# Designing a nanobody against a fungal sulfhydryl oxidase

A helical arginine, flanked by a serine and a phenylalanine, marks the site on our target, a sulfhydryl oxidase from Basidiomycota. All structures and binding effects here are computed predictions, not experimental findings.

Target sequence: MTLGPDGKPCKACSGFQAWTKQVRRETGSQEANKRSKVETSGQTIVEDQADCPADSSRLGRHTWTLLHTIGAYYPAERPSQAHQDSVRQLIGSLAKIYPCPPCASHLQEYISRFPPKTENRSQLERWLCDAHNDVNRRLGKDIFDCSLVSQRWRDGWEDGHCD

Starting nanobody: QVQLQESGGGLVQPGGSLRLSCAASGLTSSDYAMSWYRQAPGKERELVATTSPDGDTTQYADSVKGRFTISRDNAKNTVSLQMNSLKPEDTAVYYCNLLEKSGNRQSEYWGQGTQVTVSS

The two are predicted to dock like this:
Amino acid sequence: MTLGPDGKPCKACSGFQAWTKQVRRETGSQEANKRSKVETSGQTIVEDQADCPADSSRLGRHTWTLLHTIGAYYPAERPSQAHQDSVRQLIGSLAKIYPCPPCASHLQEYISRFPPKTENRSQLERWLCDAHNDVNRRLGKDIFDCSLVSQRWRDGWEDGHCD
Amino acid sequence: QVQLQESGGGLVQPGGSLRLSCAASGLTSSDYAMSWYRQAPGKERELVATTSPDGDTTQYADSVKGRFTISRDNAKNTVSLQMNSLKPEDTAVYYCNLLEKSGNRQSEYWGQGTQVTVSS
């Protein structure tokens, strides 16, 4: 059992355990997986209350949003060495302290195998997308098409619905 | 379609050395990481050593630093693990691992494993 603060069960780890039980039910692709999760029985997916501690699902969504947004705002060309170092430091430190030890361990492992690419925005955006897909693969989720990373995280979709 | 050929395991006394080797065939991309993992009885598989696609970056588990050395020969698509100063705690099945990235695909391949036993 993974422990959180003061020896209590780790709430930030809870989605991982629920995912483990759920993976056995999902064998084929669901066509809805291309856009979003299909809601069971018409119910909206229930999130943690905004004023309460996050579970693993909410924490993961916000973490990836932050990381991909950092990538989207990264200099398109020739970032300074200081900026490159800061991004490498951020990603490395996140992998050490993320409050889900199995999640942290997997990210540390990925970084060891594929160090972050920080030479320009295109490289960093792709690296982040590939790292995200390593998580998706481990969790049995659909793989995101990284050729669309700029639409998803920087520019908005070409059909204009993010405008 | 990627195949991994491992060699070099065996029985060795404490303080001894072994060299593991793993050759990959069937690759479709040069963007792949090669790694060694190990799994002792009753334990989870752990990363022992890894080297980046260009060979410029290596990482080791804390328990093997200074004793193990990973090296990579990209002309032969081979990774080796030199294991020195072996301890009984190093006894495990050692697995070669390759994660290949090609386009949007990420494909992970495992060798069959080779036993390393450190016992007096």

Residues are numbered sequentially along each chain, not by an antibody scheme. Every mutation is in the binder, and each candidate is built from and compared with the reference, the best design so far.

## 1. What does P53R do in CDR2?

Predicted affinity falls. The binder's P53 rests against the target's F114, whereas arginine finds no lasting partner. Losing that compact, nonpolar contact probably explains the drop.

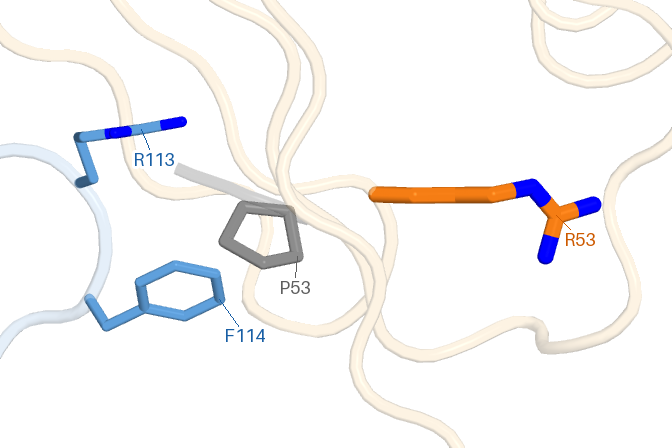
P53R near target R113 and F114, with the old side chain gray, the new one orange and target residues blue. Dashes in these pictures mark polar contacts in a single prediction; the text goes by what most predictions agree on, which may be fewer bonds.

## 2. How does L99K fare in CDR3?

The candidate ranks better and becomes the reference. Like leucine, lysine lies against the target's R113 and F114, but it also forms a salt bridge to D134. This apparently outweighs having a positive charge near R113.

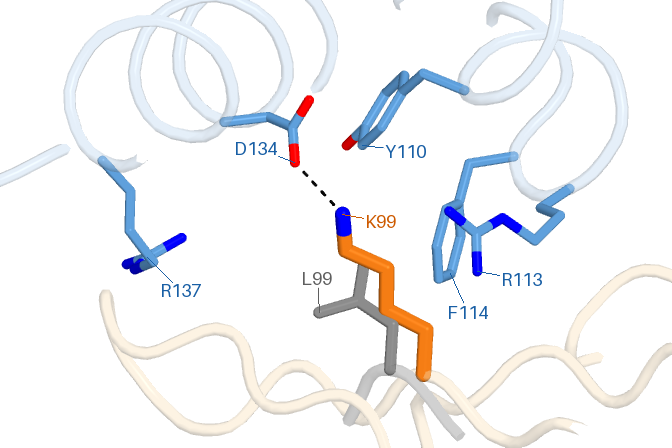
L99K with target R113, F114 and D134.

## 3. What follows from K99F, R105T and Q106F in CDR3?

The modelled interaction gets stronger, and all three mutations are kept. F99 stays against the target's R113 and F114, giving up both the D134 salt bridge and the like-charge pairing. T105 settles on target I143, where arginine only grazed R137.

F106 loses glutamine's hydrogen bond to the target's D130 backbone but spreads across Y110, F114, D130, D134 and R137. Binder Y37 meanwhile lets go of target E109. Broader packing may explain the gain, though no single mutation can be credited.

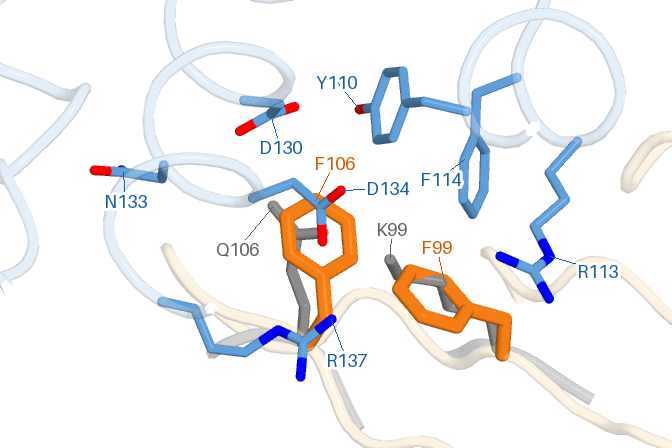
Q106F and K99F among target Y110, R113, F114 and D134.

## 4. What happens with T57K in CDR2?

Predicted binding is reduced. Threonine and lysine both lie against the target's P115, so the contacts do not explain the loss.

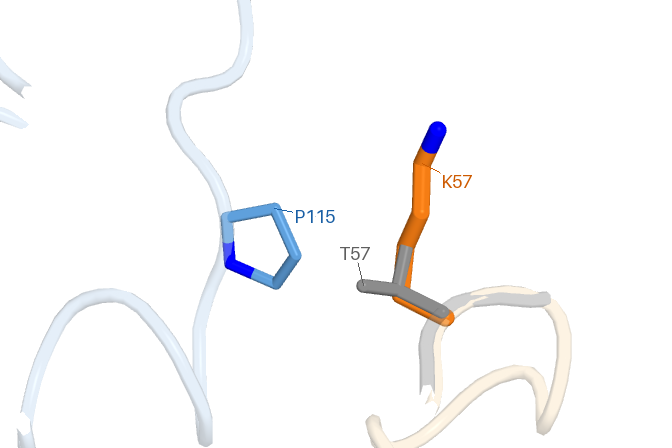
T57K beside target P115.

## 5. How do Y32F, S52T and F99W fare together?

The candidate ranks far worse, and the model cannot place it reliably. In the reference, Y32 in CDR1 has no steady partner, S52 in CDR2 touches target P115, and F99 covers R113 and F114. Tryptophan may be too bulky, but the other mutations could also be responsible.

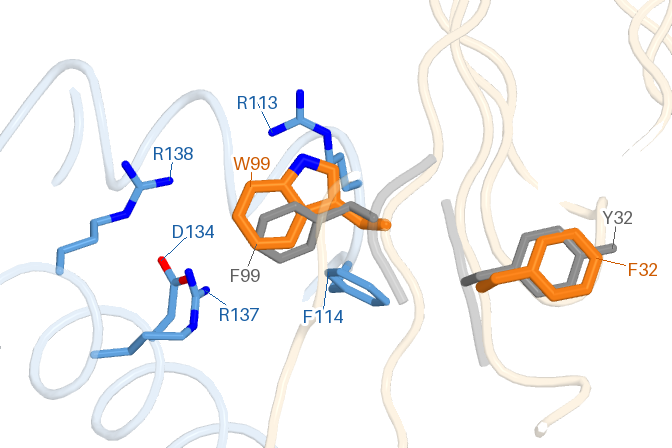
F99W and Y32F with target R113 and F114.

## 6. What does S52Q change?

The modelled interaction gets weaker. Glutamine keeps serine's contact with target P115, reaches R113 and hydrogen-bonds to the S112 backbone. However, binder T50 shifts from S112 to R113, and binder T57 leaves P115. The longer side chain seems to unsettle its neighbours.

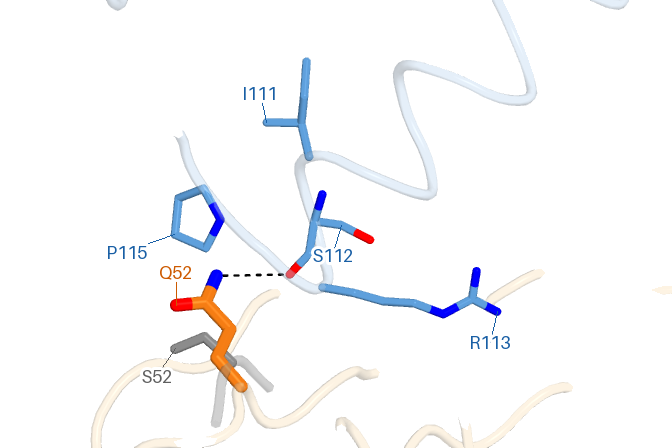
S52Q near target S112, R113 and P115.

## 7. What comes of N104D, F106I and E108W in CDR3?

Predicted affinity falls sharply, and no trustworthy pose emerges. In the reference, N104 hydrogen-bonds to the target's R126, N133 and C146, F106 packs broadly, and E108 pairs with R113. The mutations put a negative charge near target D145, remove a ring and erase a salt bridge's acid, any of which could hurt.

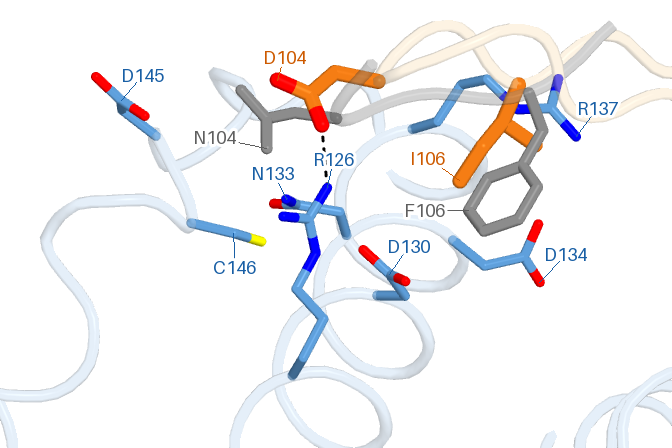
F106I and N104D near target R126, D134 and D145.

## 8. What is the effect of D31E, E100L and E108D?

Predicted binding is improved, making this the reference. Position 31 in CDR1 still only brushes target F114, and position 100 in CDR3 still has no steady partner. The shorter D108 keeps the salt bridge to target R113 and adds R137.

Binder Y37 regains its hydrogen bond to target E109, and F99 reaches Y110, although binder K101 now sits near the like-charged R126. D108 is a plausible source of the gain, but it is not tested alone.

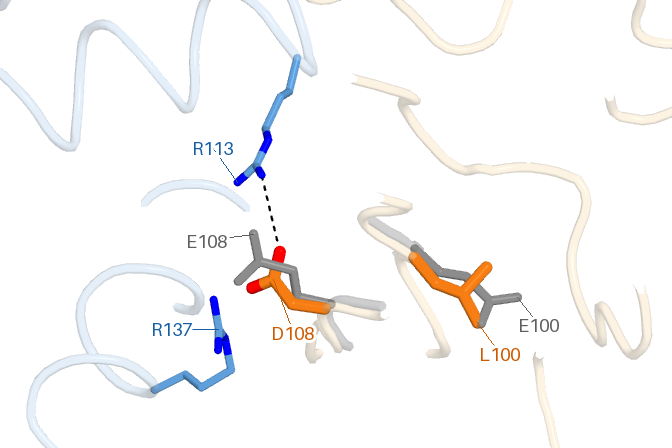
E108D and E100L with target R113 and R137.

## 9. Where do T50N, F99Q and G103W lead?

This candidate ranks far worse, with no dependable pose. The reference has T50 in CDR2 against target S112, F99 on Y110, R113 and F114, and the G103 backbone hydrogen-bonded to R126. Losing the ring or crowding the glycine's place in CDR3 might each do harm.

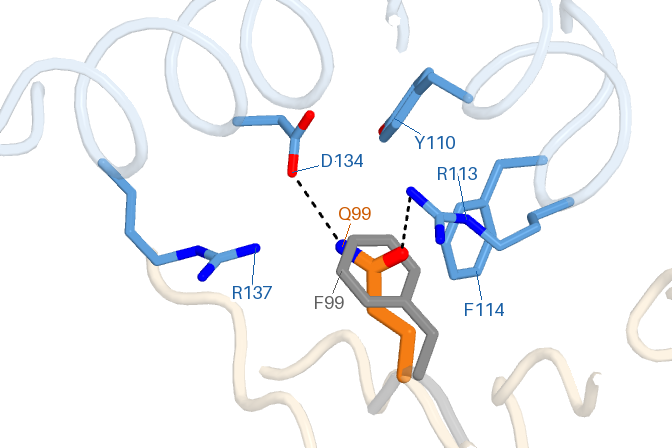
F99Q with target Y110, R113 and F114.

## 10. What about S52N, T57K and S102E?

Predicted binding is essentially unchanged, so the reference stays. Positions 52 and 57 still touch target P115, with K57 near the like-charged R88. Position 102 in CDR3 has no steady contact either way. T57K ranked worse alone, so its effect may depend on the surrounding sequence.

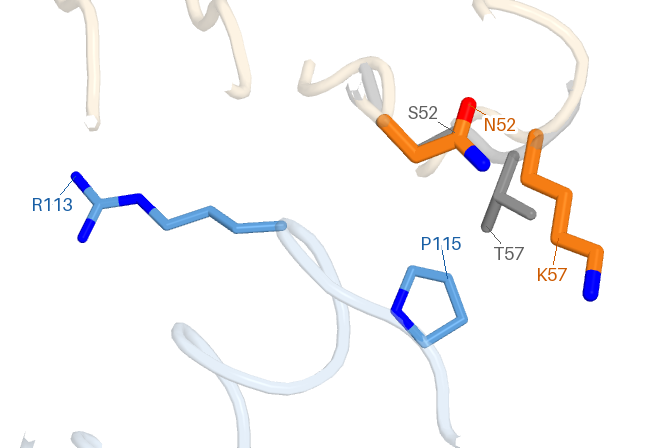
S52N and T57K near target R113 and P115.

## 11. How does the design respond to Y32D, S52T and F99L?

The modelled interaction gets much weaker. Position 32 still skims target F114 and position 52 still meets P115, though binder T57 loses it. Leucine retains target R113 and F114 but misses Y110. The smaller side chain is a suspect, although the mutations cannot be separated.

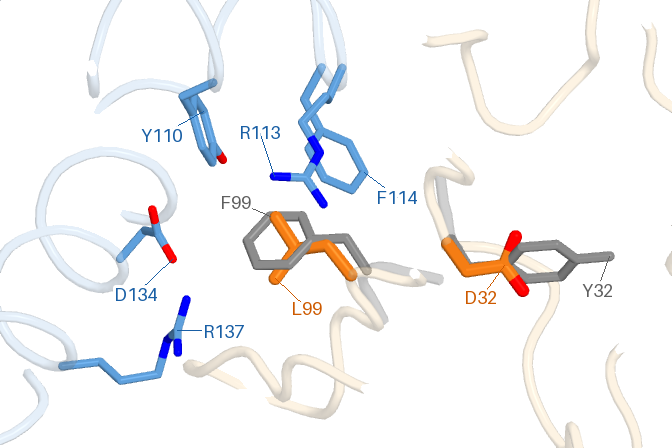
F99L and Y32D with target Y110, R113 and F114.

## 12. What does F99S do alone?

Predicted affinity falls steeply. Serine touches target F114 and hydrogen-bonds to R113, but no longer packs on Y110 or R113. Binder Y37 and N97 also lose their hydrogen bonds to R113. The phenyl ring probably both fills this space and positions the arginine for its other partners.

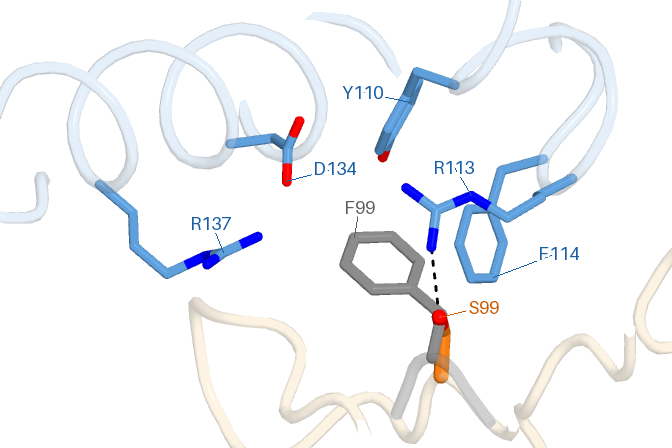
F99S among target Y110, R113 and F114.

## 13. How does D108I compare?

It ranks worse. Isoleucine cannot form aspartate's salt bridges to target R113 and R137, and only grazes R137. Binder N97 loses its hydrogen bond to R113, Y37 its bond to E109, and F99 its contact with Y110. A new salt bridge from binder E31 to target K117 does not compensate, suggesting that the acid at 108 matters more.

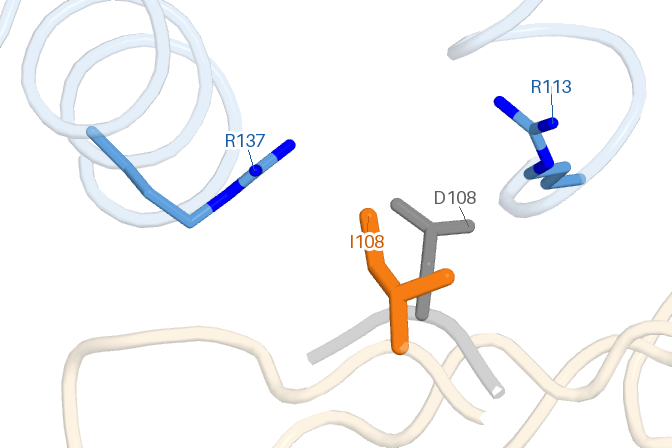
D108I facing target R113 and R137.

## 14. What results from Q59Y in CDR2?

Predicted affinity holds about level, and Q59 is retained. Both side chains lean on target S112, and binder T50 picks up R113. The ring appears to be tolerated without adding much.

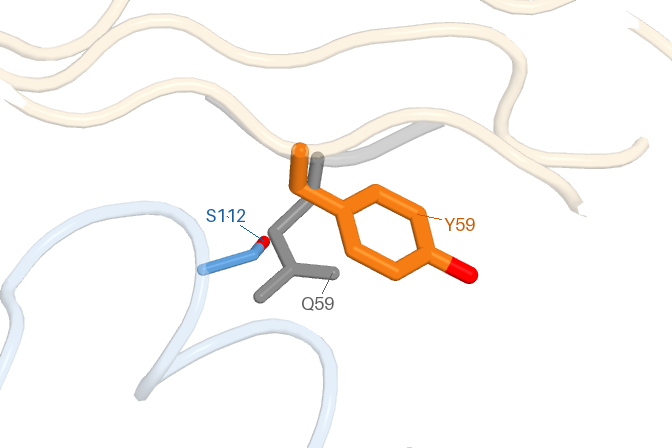
Q59Y beside target S112.

## 15. What happens with F106P?

Predicted binding is greatly reduced, and the model finds no convincing placement. Proline removes the ring that spans the target's Y110, F114, D130, D134 and R137. It also constrains the CDR3 backbone, so either packing or loop shape may be the cause.

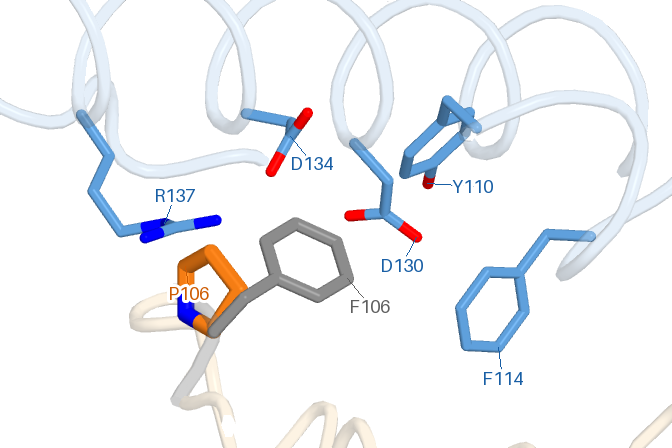
F106P with target Y110, F114, D130, D134 and R137.

## 16. How does F106H fare?

The candidate ranks about the same, and F106 stays. Histidine loses target F114 but packs on Y110, D130 and D134. It also hydrogen-bonds to Y110 and, through its backbone, to R137. These polar contacts plausibly offset the lost packing.

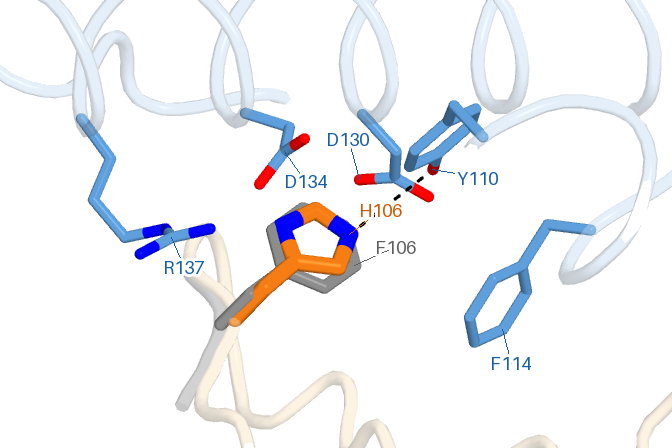
F106H with target Y110, F114, D130, D134 and R137.

## What does this target want from a binder?

Candidate 8 is the best overall, ranking far better than the start, with a confidently predicted interface. It carries D31E, L99F, E100L, R105T, Q106F and E108D.

Final nanobody: QVQLQESGGGLVQPGGSLRLSCAASGLTSSEYAMSWYRQAPGKERELVATTSPDGDTTQYADSVKGRFTISRDNAKNTVSLQMNSLKPEDTAVYYCNLFLKSGNTFSDYWGQGTQVTVSS

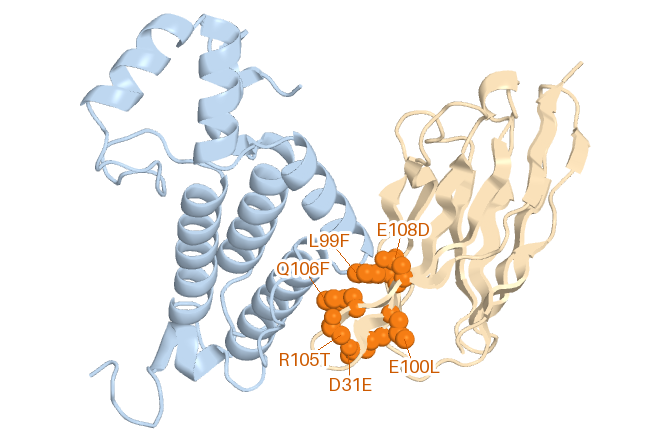
The final complex, with the target pale blue, the binder pale orange and side chains that differ from the start as orange spheres.

The predictions favor surrounding the target's R113 with complementary groups: phenylalanine at binder position 99, an acid at 108 (aspartate also reaches R137), and hydrogen bonds from framework Y37 and CDR3's N97. At 106 they favor a flat ring, with phenylalanine and histidine performing similarly.

Further along CDR3, binder K101 pairs with target D130, G103 and N104 hydrogen-bond to R126, and T105 covers I143, though none is tested alone. In CDR2, the predictions favor keeping compact P53, S52 and T57 against the target's F114 and P115.

They argue against serine at 99, proline at 106, isoleucine at 108, and the longer R53, Q52 or K57 as single mutations. Extra hydrogen bonds seem to offer little when they cost the surrounding contacts.